# Side-chain replacements in a nanobody designed against a DUF2188 protein

The target is a DUF2188 domain-containing protein from Micrococcales.

Target sequence: MTVVRPRWQWRLVGDDGEAVDRPGSPVFLVRFDAEQWLGEHWRALAGQGVRHAVLQHDGRDLPPEIELPTV

Starting nanobody, numbered sequentially along the chain: DVQLVESGGGLVQAGGSLRLSCAASGFPFSTGWMYWGRQAPGKGREWVSGITHNSVLKAYASSVKGRFTISRDNAKNTLYLQMNNLKPEDTALYYCARYFSEDGEDIEYWGQGTQVTVSS

Co-folded model of the target and the binder:
Amino acid sequence: MTVVRPRWQWRLVGDDGEAVDRPGSPVFLVRFDAEQWLGEHWRALAGQGVRHAVLQHDGRDLPPEIELPTV
Amino acid sequence: DVQLVESGGGLVQAGGSLRLSCAASGFPFSTGWMYWGRQAPGKGREWVSGITHNSVLKAYASSVKGRFTISRDNAKNTLYLQMNNLKPEDTALYYCARYFSEDGEDIEYWGQGTQVTVSS
């Protein structure tokens, strides 16, 4: 039986609903690390036009989305 | 021991308000994100809101945005959810939750929950 390792990442979205993927989110093995990453990097992401971040687990969005303040 | 103890639930008429509290102990509360989730009878768990360690970033489900406010008091190790303009569809068991990383594995803790019942 193959055990699939969890894959956590952020879907980063701008004001107009377009994806912002330059650079995109890293892939994390644990949710805690994804949380810490967003908390650490949100200002840079907001400066690149990111307004919302949606946590994904194995490619599925996990609401609710996080709103990033404008910078 | 990690403990999360929710309180403040009850029976309320539609349009009413409740404030939920989650008292945390047994871990460094101020170092991580905290969440509120809920589970209505016969349904899966739904995440409601989340907040970063320093309250800078907050998240809300679309169904509660504008009505619910998450907050935390790190000095008291307490998480809050202010729920305004309550609707019958908000009826659920509400629980707070926290994630940890241990030995490269996620650990999820959540409390027993506090029941919120909104009558029409």

All structures and binding effects described here are computed predictions, and none has been measured.

## CDR3 and the target surface around Arg31

The first round makes the replacement Y99F in CDR3, and the variant ranks higher than the starting design. Tyr99 lies against Arg31, in a target helix, and forms a hydrogen bond with it. Phe99 lacks the hydroxyl and loses that bond but keeps the packing, which suggests that the ring is the useful part of the contact. Phe99 is carried forward.

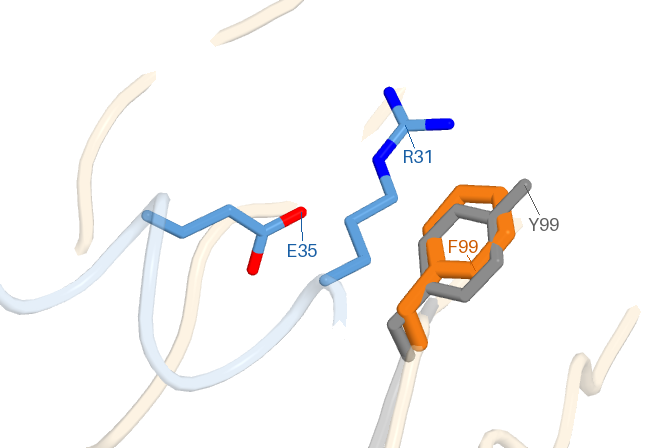
Y99F beside target Arg31 and Glu35, with the old side chain in gray, the new one in orange and target residues in blue. Here and below, any dashes link polar atoms that lie close in one sampled model; the discussion ignores those that don't recur across predictions.

Round 2 tests D106I, also in CDR3, which ranks far lower than the best design so far. Asp106 hydrogen-bonds to the target's Trp8 and Arg31 backbone while resting against Val30 and Arg31. With isoleucine, the nanobody cannot be placed reliably on the target. A hydrocarbon side chain cannot accept hydrogen bonds, a plausible cause of the drop, and Asp106 stays.

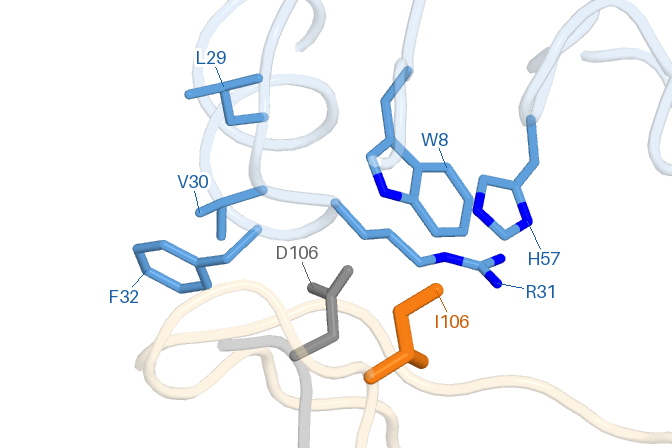
D106I with target Trp8, Val30, Arg31 and their neighbours.

In round 3, the CDR3 replacement F100E is predicted to be beneficial. Both side chains only graze target Phe32, and the binder's Asp106 loses its packing against target Arg31, so the contacts do not explain the gain. Glutamate may simply suit the edge of the interface better than a hydrophobic ring does. Glu100 is retained.

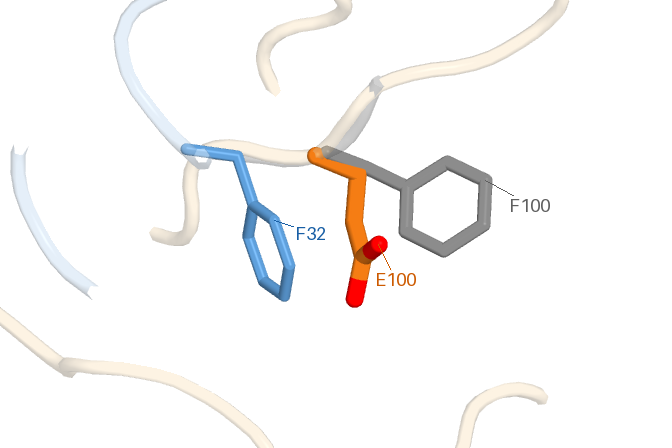
F100E next to target Phe32.

Round 4 combines G104A, E105W and D106W in CDR3, and the result is predicted to be strongly deleterious. Positions 104 and 105 have only marginal contact with target Val30, before and after. Trp106 likewise just brushes Val30, giving up aspartate's packing and its hydrogen bonds to target Trp8 and the Arg31 backbone. That loss is the likeliest cause, although the three effects cannot be separated. None of the replacements is kept.

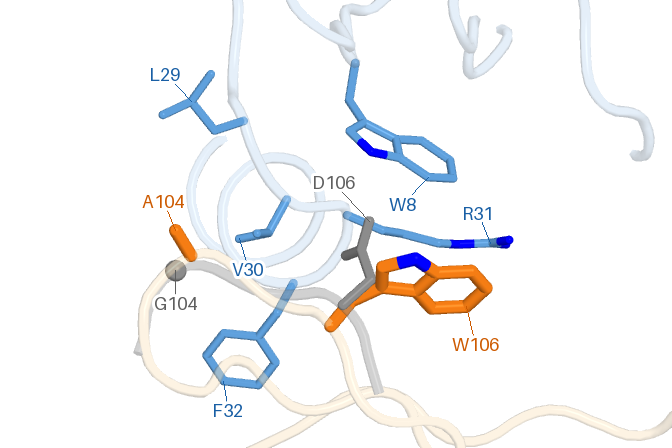
D106W and G104A with target Trp8 and the stretch from Leu29 to Phe32.

E100R, in round 5, ranks worse than the best design so far. Arginine reaches target Phe32 as faintly as glutamate does. Nearby, the binder's Ser101 loses contact with target Val30, while Asp106 regains its packing against target Arg31. The reversal of charge may be unfavorable in a loop that lies close to Arg31, and Glu100 remains.

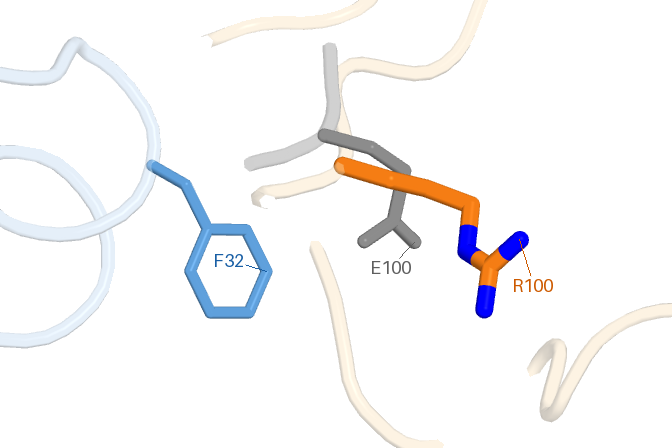
E100R next to target Phe32.

## CDR1, CDR2 and the target surface from Glu35 to Trp42

Round 6 introduces W33M in CDR1 and is predicted to be neutral. Trp33 contacts target Trp10, Glu35, Leu38 and Ile66 and hydrogen-bonds to the Glu35 backbone. Methionine keeps only the packing with Glu35 and Ile66, while the binder's Thr31 gains a backbone hydrogen bond to target Gln36. A smaller, flexible hydrophobic residue thus appears adequate here, but it brings no clear gain and the design continues with Trp33.

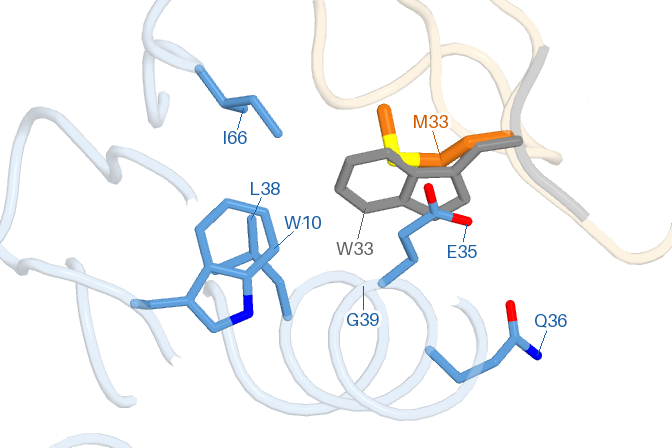
W33M among target Trp10, Glu35, Gln36, Leu38 and Ile66.

Round 7 joins V56I in CDR2 with E100L and E102V in CDR3, and the variant ranks lower. Ile56 rests on target Trp42 as valine does, Leu100 skims target Phe32, and position 102 has no lasting contact in either form. The binder's Ser101 shifts its packing from target Val30 to Phe32, and Asp106 from target Trp8 to Arg31. Exchanging two acidic residues for hydrophobic ones with little to pack against may be the cost, but no single replacement can be blamed. All three are dropped.

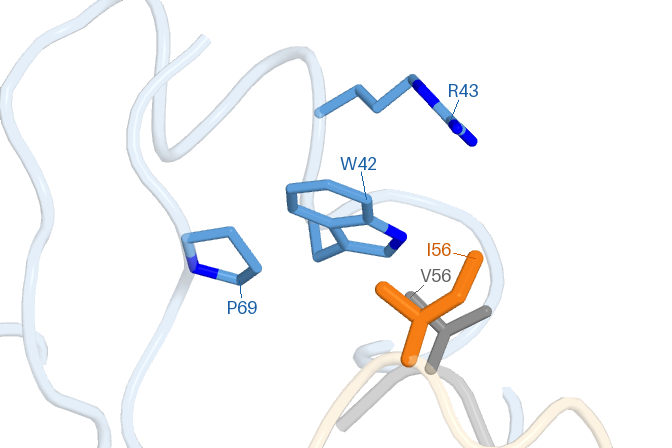
V56I with target Trp42, Arg43 and Pro69.

In round 8, H53F and K58Y in CDR2 accompany D106E, and together they are predicted to be harmful. Phe53 gains a contact with target Gln36 that histidine lacks, while Tyr58, like lysine, stays at the fringe of target Ile66 and Glu67. The binder's Ser101 again moves from target Val30 to Phe32. Glu106 keeps its hydrogen bond and packing with target Trp8 but loses Val30 and the bond to the Arg31 backbone. Its extra methylene may misplace the carboxylate, though this combination cannot establish that. The set is discarded.

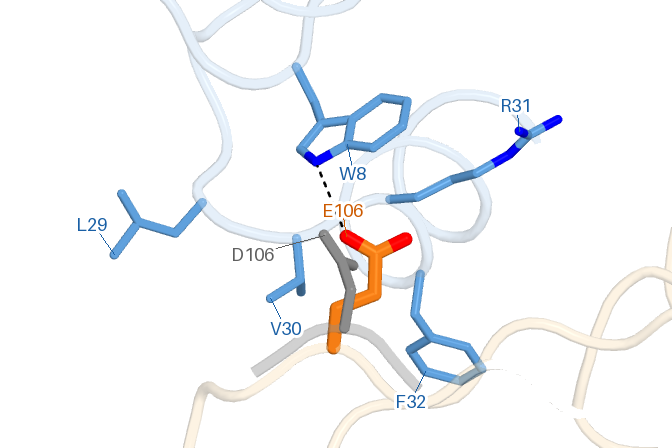
D106E with target Trp8, Val30, Arg31 and adjacent residues.

The CDR2 replacement T52N, in round 9, ranks better than the best design so far. Neither threonine nor asparagine makes a persistent contact with the target, and the binder's Trp33 loses its packing with target Trp10 and Leu38. These contacts do not account for the improvement, which might instead reflect the conformation of the loop. Asn52 joins Phe99 and Glu100 in the design.

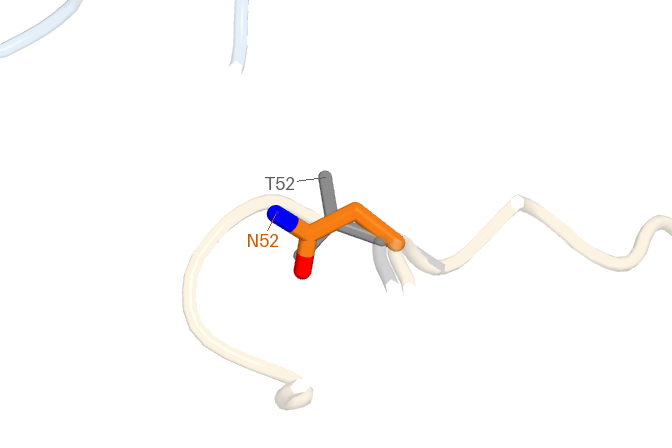
T52N, with no target residue close enough to be drawn.

## CDR3 along target Leu29 to Phe32

Round 10 makes the replacement D103G, which is predicted to be harmless but no improvement. Position 103 does not engage the target steadily with either residue. Its carboxylate therefore seems dispensable, and the added flexibility of glycine offers no evident advantage. Asp103 is left in place.

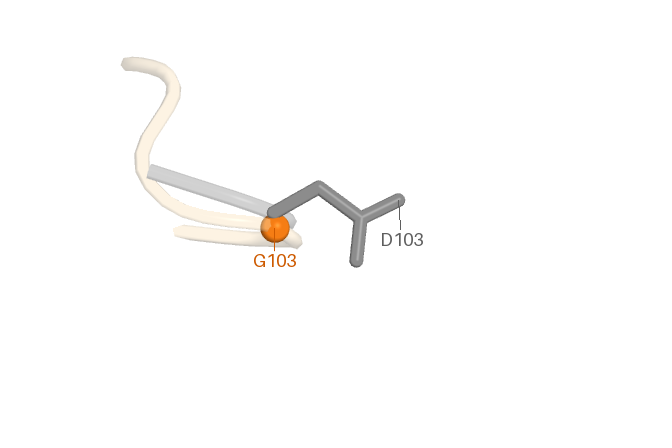
D103G, with no target residue near enough to appear.

With D106Q in round 11, the design ranks about the same. Glutamine loses the hydrogen bond to target Trp8 but preserves the packing with Trp8 and Val30 and the bond to the Arg31 backbone. The binder's Ser101 trades target Val30 for Phe32. The comparison suggests that the backbone bond and a close fit matter more at position 106 than the negative charge or the bond to Trp8. Asp106 is retained.

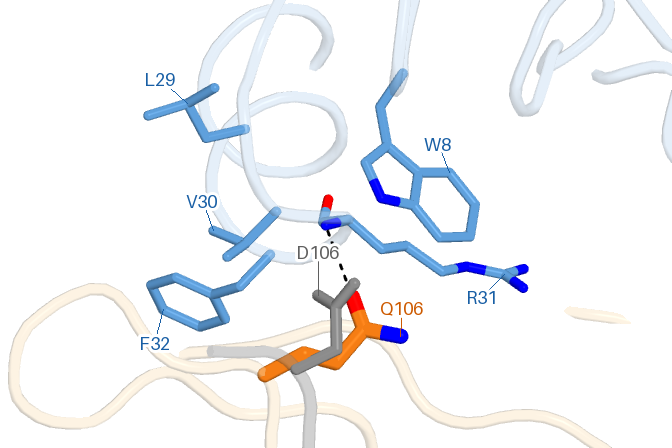
D106Q with target Trp8 and Leu29 through Phe32.

G104D, tested in round 12, is predicted to be neutral. Glycine makes only glancing contact with target Val30, whereas aspartate settles against Leu29 in the same target loop. There is evidently room for a side chain, but a carboxylate probably gains little from lying against leucine. The replacement is not adopted.

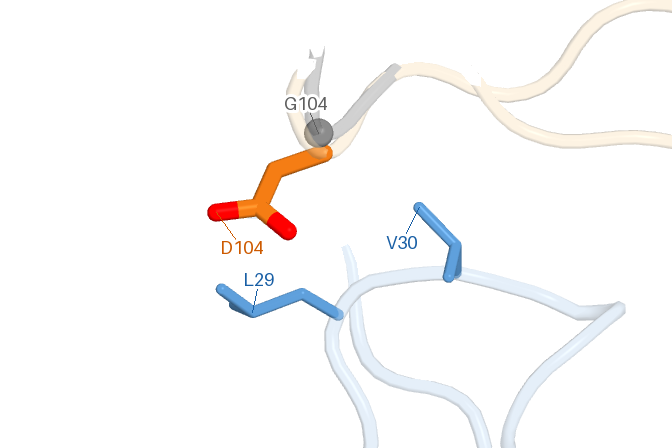
G104D beside target Leu29 and Val30.

Round 13 tries E100D and leaves the ranking essentially unchanged. The shorter acid has the same slight contact with target Phe32. Since both acids fare alike, and glutamate outranks phenylalanine and arginine, negative charge appears to count for more than reach at this position. Glu100 stays.

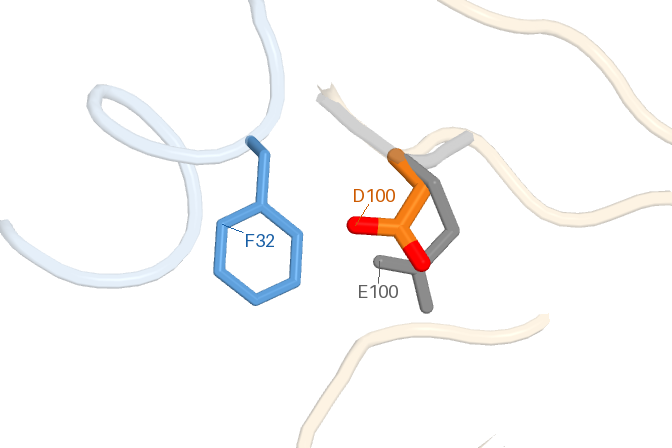
E100D next to target Phe32.

## The binder loops facing the target helix and the Ile66 strand

In round 14, W33K in CDR1 ranks far worse than the best design so far. Trp33 at this stage lies against target Glu35 and Ile66 and hydrogen-bonds to the Glu35 backbone, whereas the lysine variant yields no dependable model of the complex. Although lysine could in principle pair with Glu35, the tolerance of methionine suggests that this site needs hydrophobic packing and accommodates a charge poorly. Lysine is rejected.

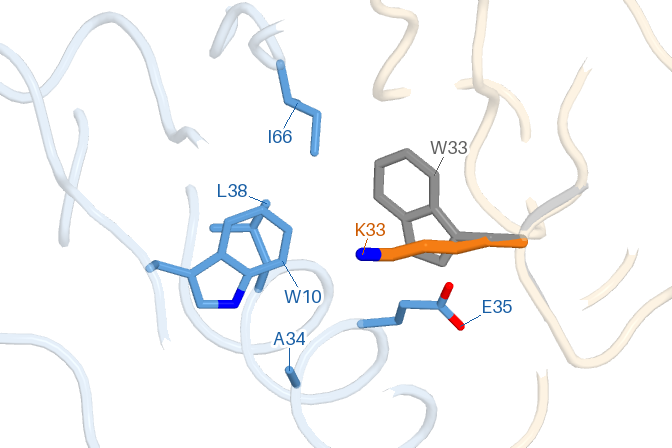
W33K laid onto the earlier design's pose, with target Trp10, Ala34, Glu35, Leu38 and Ile66.

Round 15 changes all three CDRs through W33M, K58L and G104Q, and the combination is predicted to be helpful. Met33 keeps the packing with target Glu35 and Ile66 without tryptophan's hydrogen bond. Leu58 preserves the backbone-to-backbone hydrogen bond that Lys58 by now makes with target Glu67, and Gln104 only brushes target Leu29 and Val30. Elsewhere in CDR2, Val56 gains contact with target Pro69 and Leu57 with target Leu68.

A closer hydrophobic fit of CDR2 along this strand may underlie the gain. W33M alone is neutral in an earlier background and the other two are not tested singly, so the credit belongs to the set. All three are carried forward.

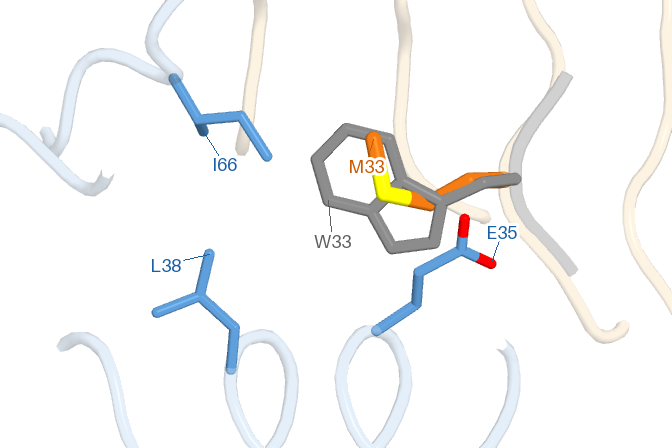
W33M with target Glu35, Leu38 and Ile66.

Round 16 tests V56I by itself, and the variant ranks level with the best design so far. Isoleucine meets the same target residues as valine, Trp42 and Pro69, so its extra carbon finds no new partner. This also hints that the CDR3 replacements are responsible for the decline in round 7, although the background differs. Val56 is kept.

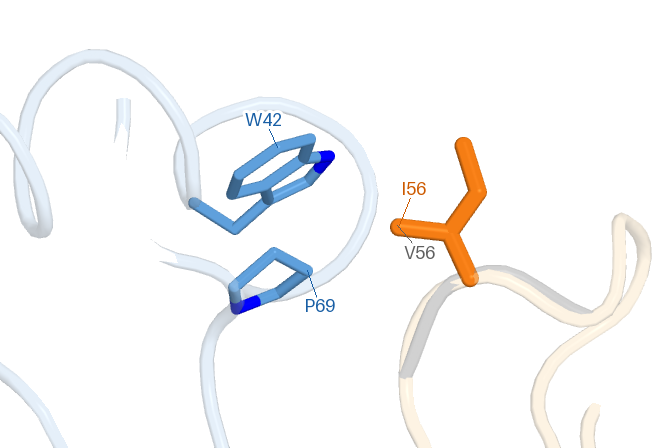
V56I beside target Trp42 and Pro69.

Y35R, in CDR1, is the replacement of round 17 and is predicted to be deleterious. Tyr35 both packs against and hydrogen-bonds to target Arg31 and Glu35. Arginine forms a salt bridge with Glu35 but also brings its positive charge close to Arg31. Repulsion and the loss of the ring probably outweigh the new ion pair, whereas neutral tyrosine can serve both oppositely charged partners. Tyr35 remains.

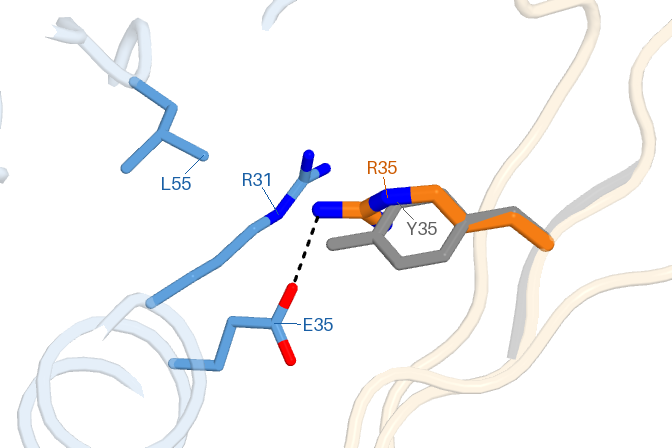
Y35R with target Arg31, Glu35 and Leu55.

Round 18 places D106R in CDR3, and the design ranks lower. Arginine makes only fleeting contact with target Trp8, Val30 and His57, losing aspartate's packing and its hydrogen bonds to Trp8 and the Arg31 backbone. A long hydrogen-bond donor seems ill suited to a site that accommodates the acceptors aspartate and glutamine. Asp106 stays.

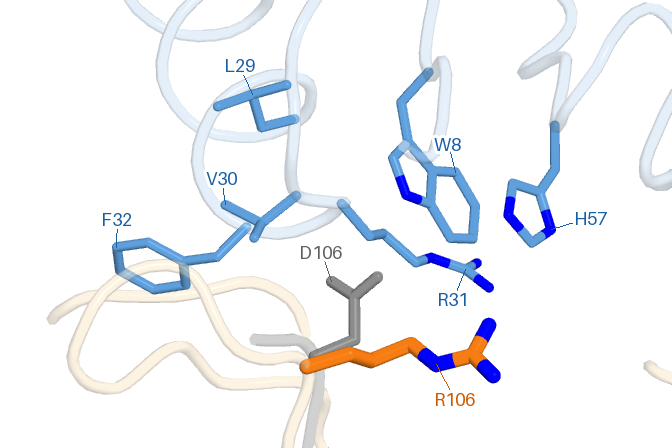
D106R among target Trp8, Val30, Arg31 and His57.

## The whole interface

The best design overall is that of round 15, which carries W33M, T52N, K58L, Y99F, F100E and G104Q. It ranks far higher than the starting nanobody, and its interface is predicted with confidence.

Final sequence: DVQLVESGGGLVQAGGSLRLSCAASGFPFSTGMMYWGRQAPGKGREWVSGINHNSVLLAYASSVKGRFTISRDNAKNTLYLQMNNLKPEDTALYYCARFESEDQEDIEYWGQGTQVTVSS

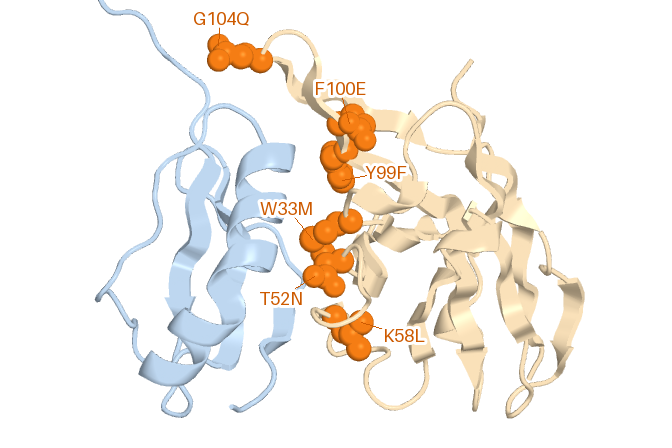
The whole final complex, with the target in pale blue, the binder in pale orange and the side chains that differ from the start as orange spheres.

Along the target helix, the predictions favor uncharged side chains that pack well. Binder position 99 does better with phenylalanine than tyrosine against target Arg31, and position 35 suits a tyrosine that bridges target Arg31 and Glu35. Position 33 takes a hydrophobic residue, methionine or tryptophan, against target Glu35 and Ile66. The binder's Thr31 adds a backbone hydrogen bond to target Gln36.

CDR2 supplies a broad hydrophobic contact in the model. Valine or isoleucine at position 56 covers target Trp42 and Pro69, Leu57 meets target Leu38, Trp42, Ile66 and Leu68, and Ala59 lies against target Pro64 and Ile66. Target Glu67 pairs with the backbone of binder residue 58 and forms a salt bridge with framework Lys65. Leu57, Ala59 and Lys65 are never varied, so their importance is inferred from structure alone.

In CDR3, the predictions favor aspartate or glutamine at position 106, fitted against target Trp8 and Val30 and hydrogen-bonded to the Arg31 backbone, together with an acidic residue at position 100. Positions 103 and 104 appear more permissive, and in CDR2 asparagine is preferred to threonine at 52 despite making no steady contact. The predictions argue against a positive charge at binder positions 33, 35, 100 and 106, and against hydrophobic or other replacements at 106 that give up the bond to the target backbone.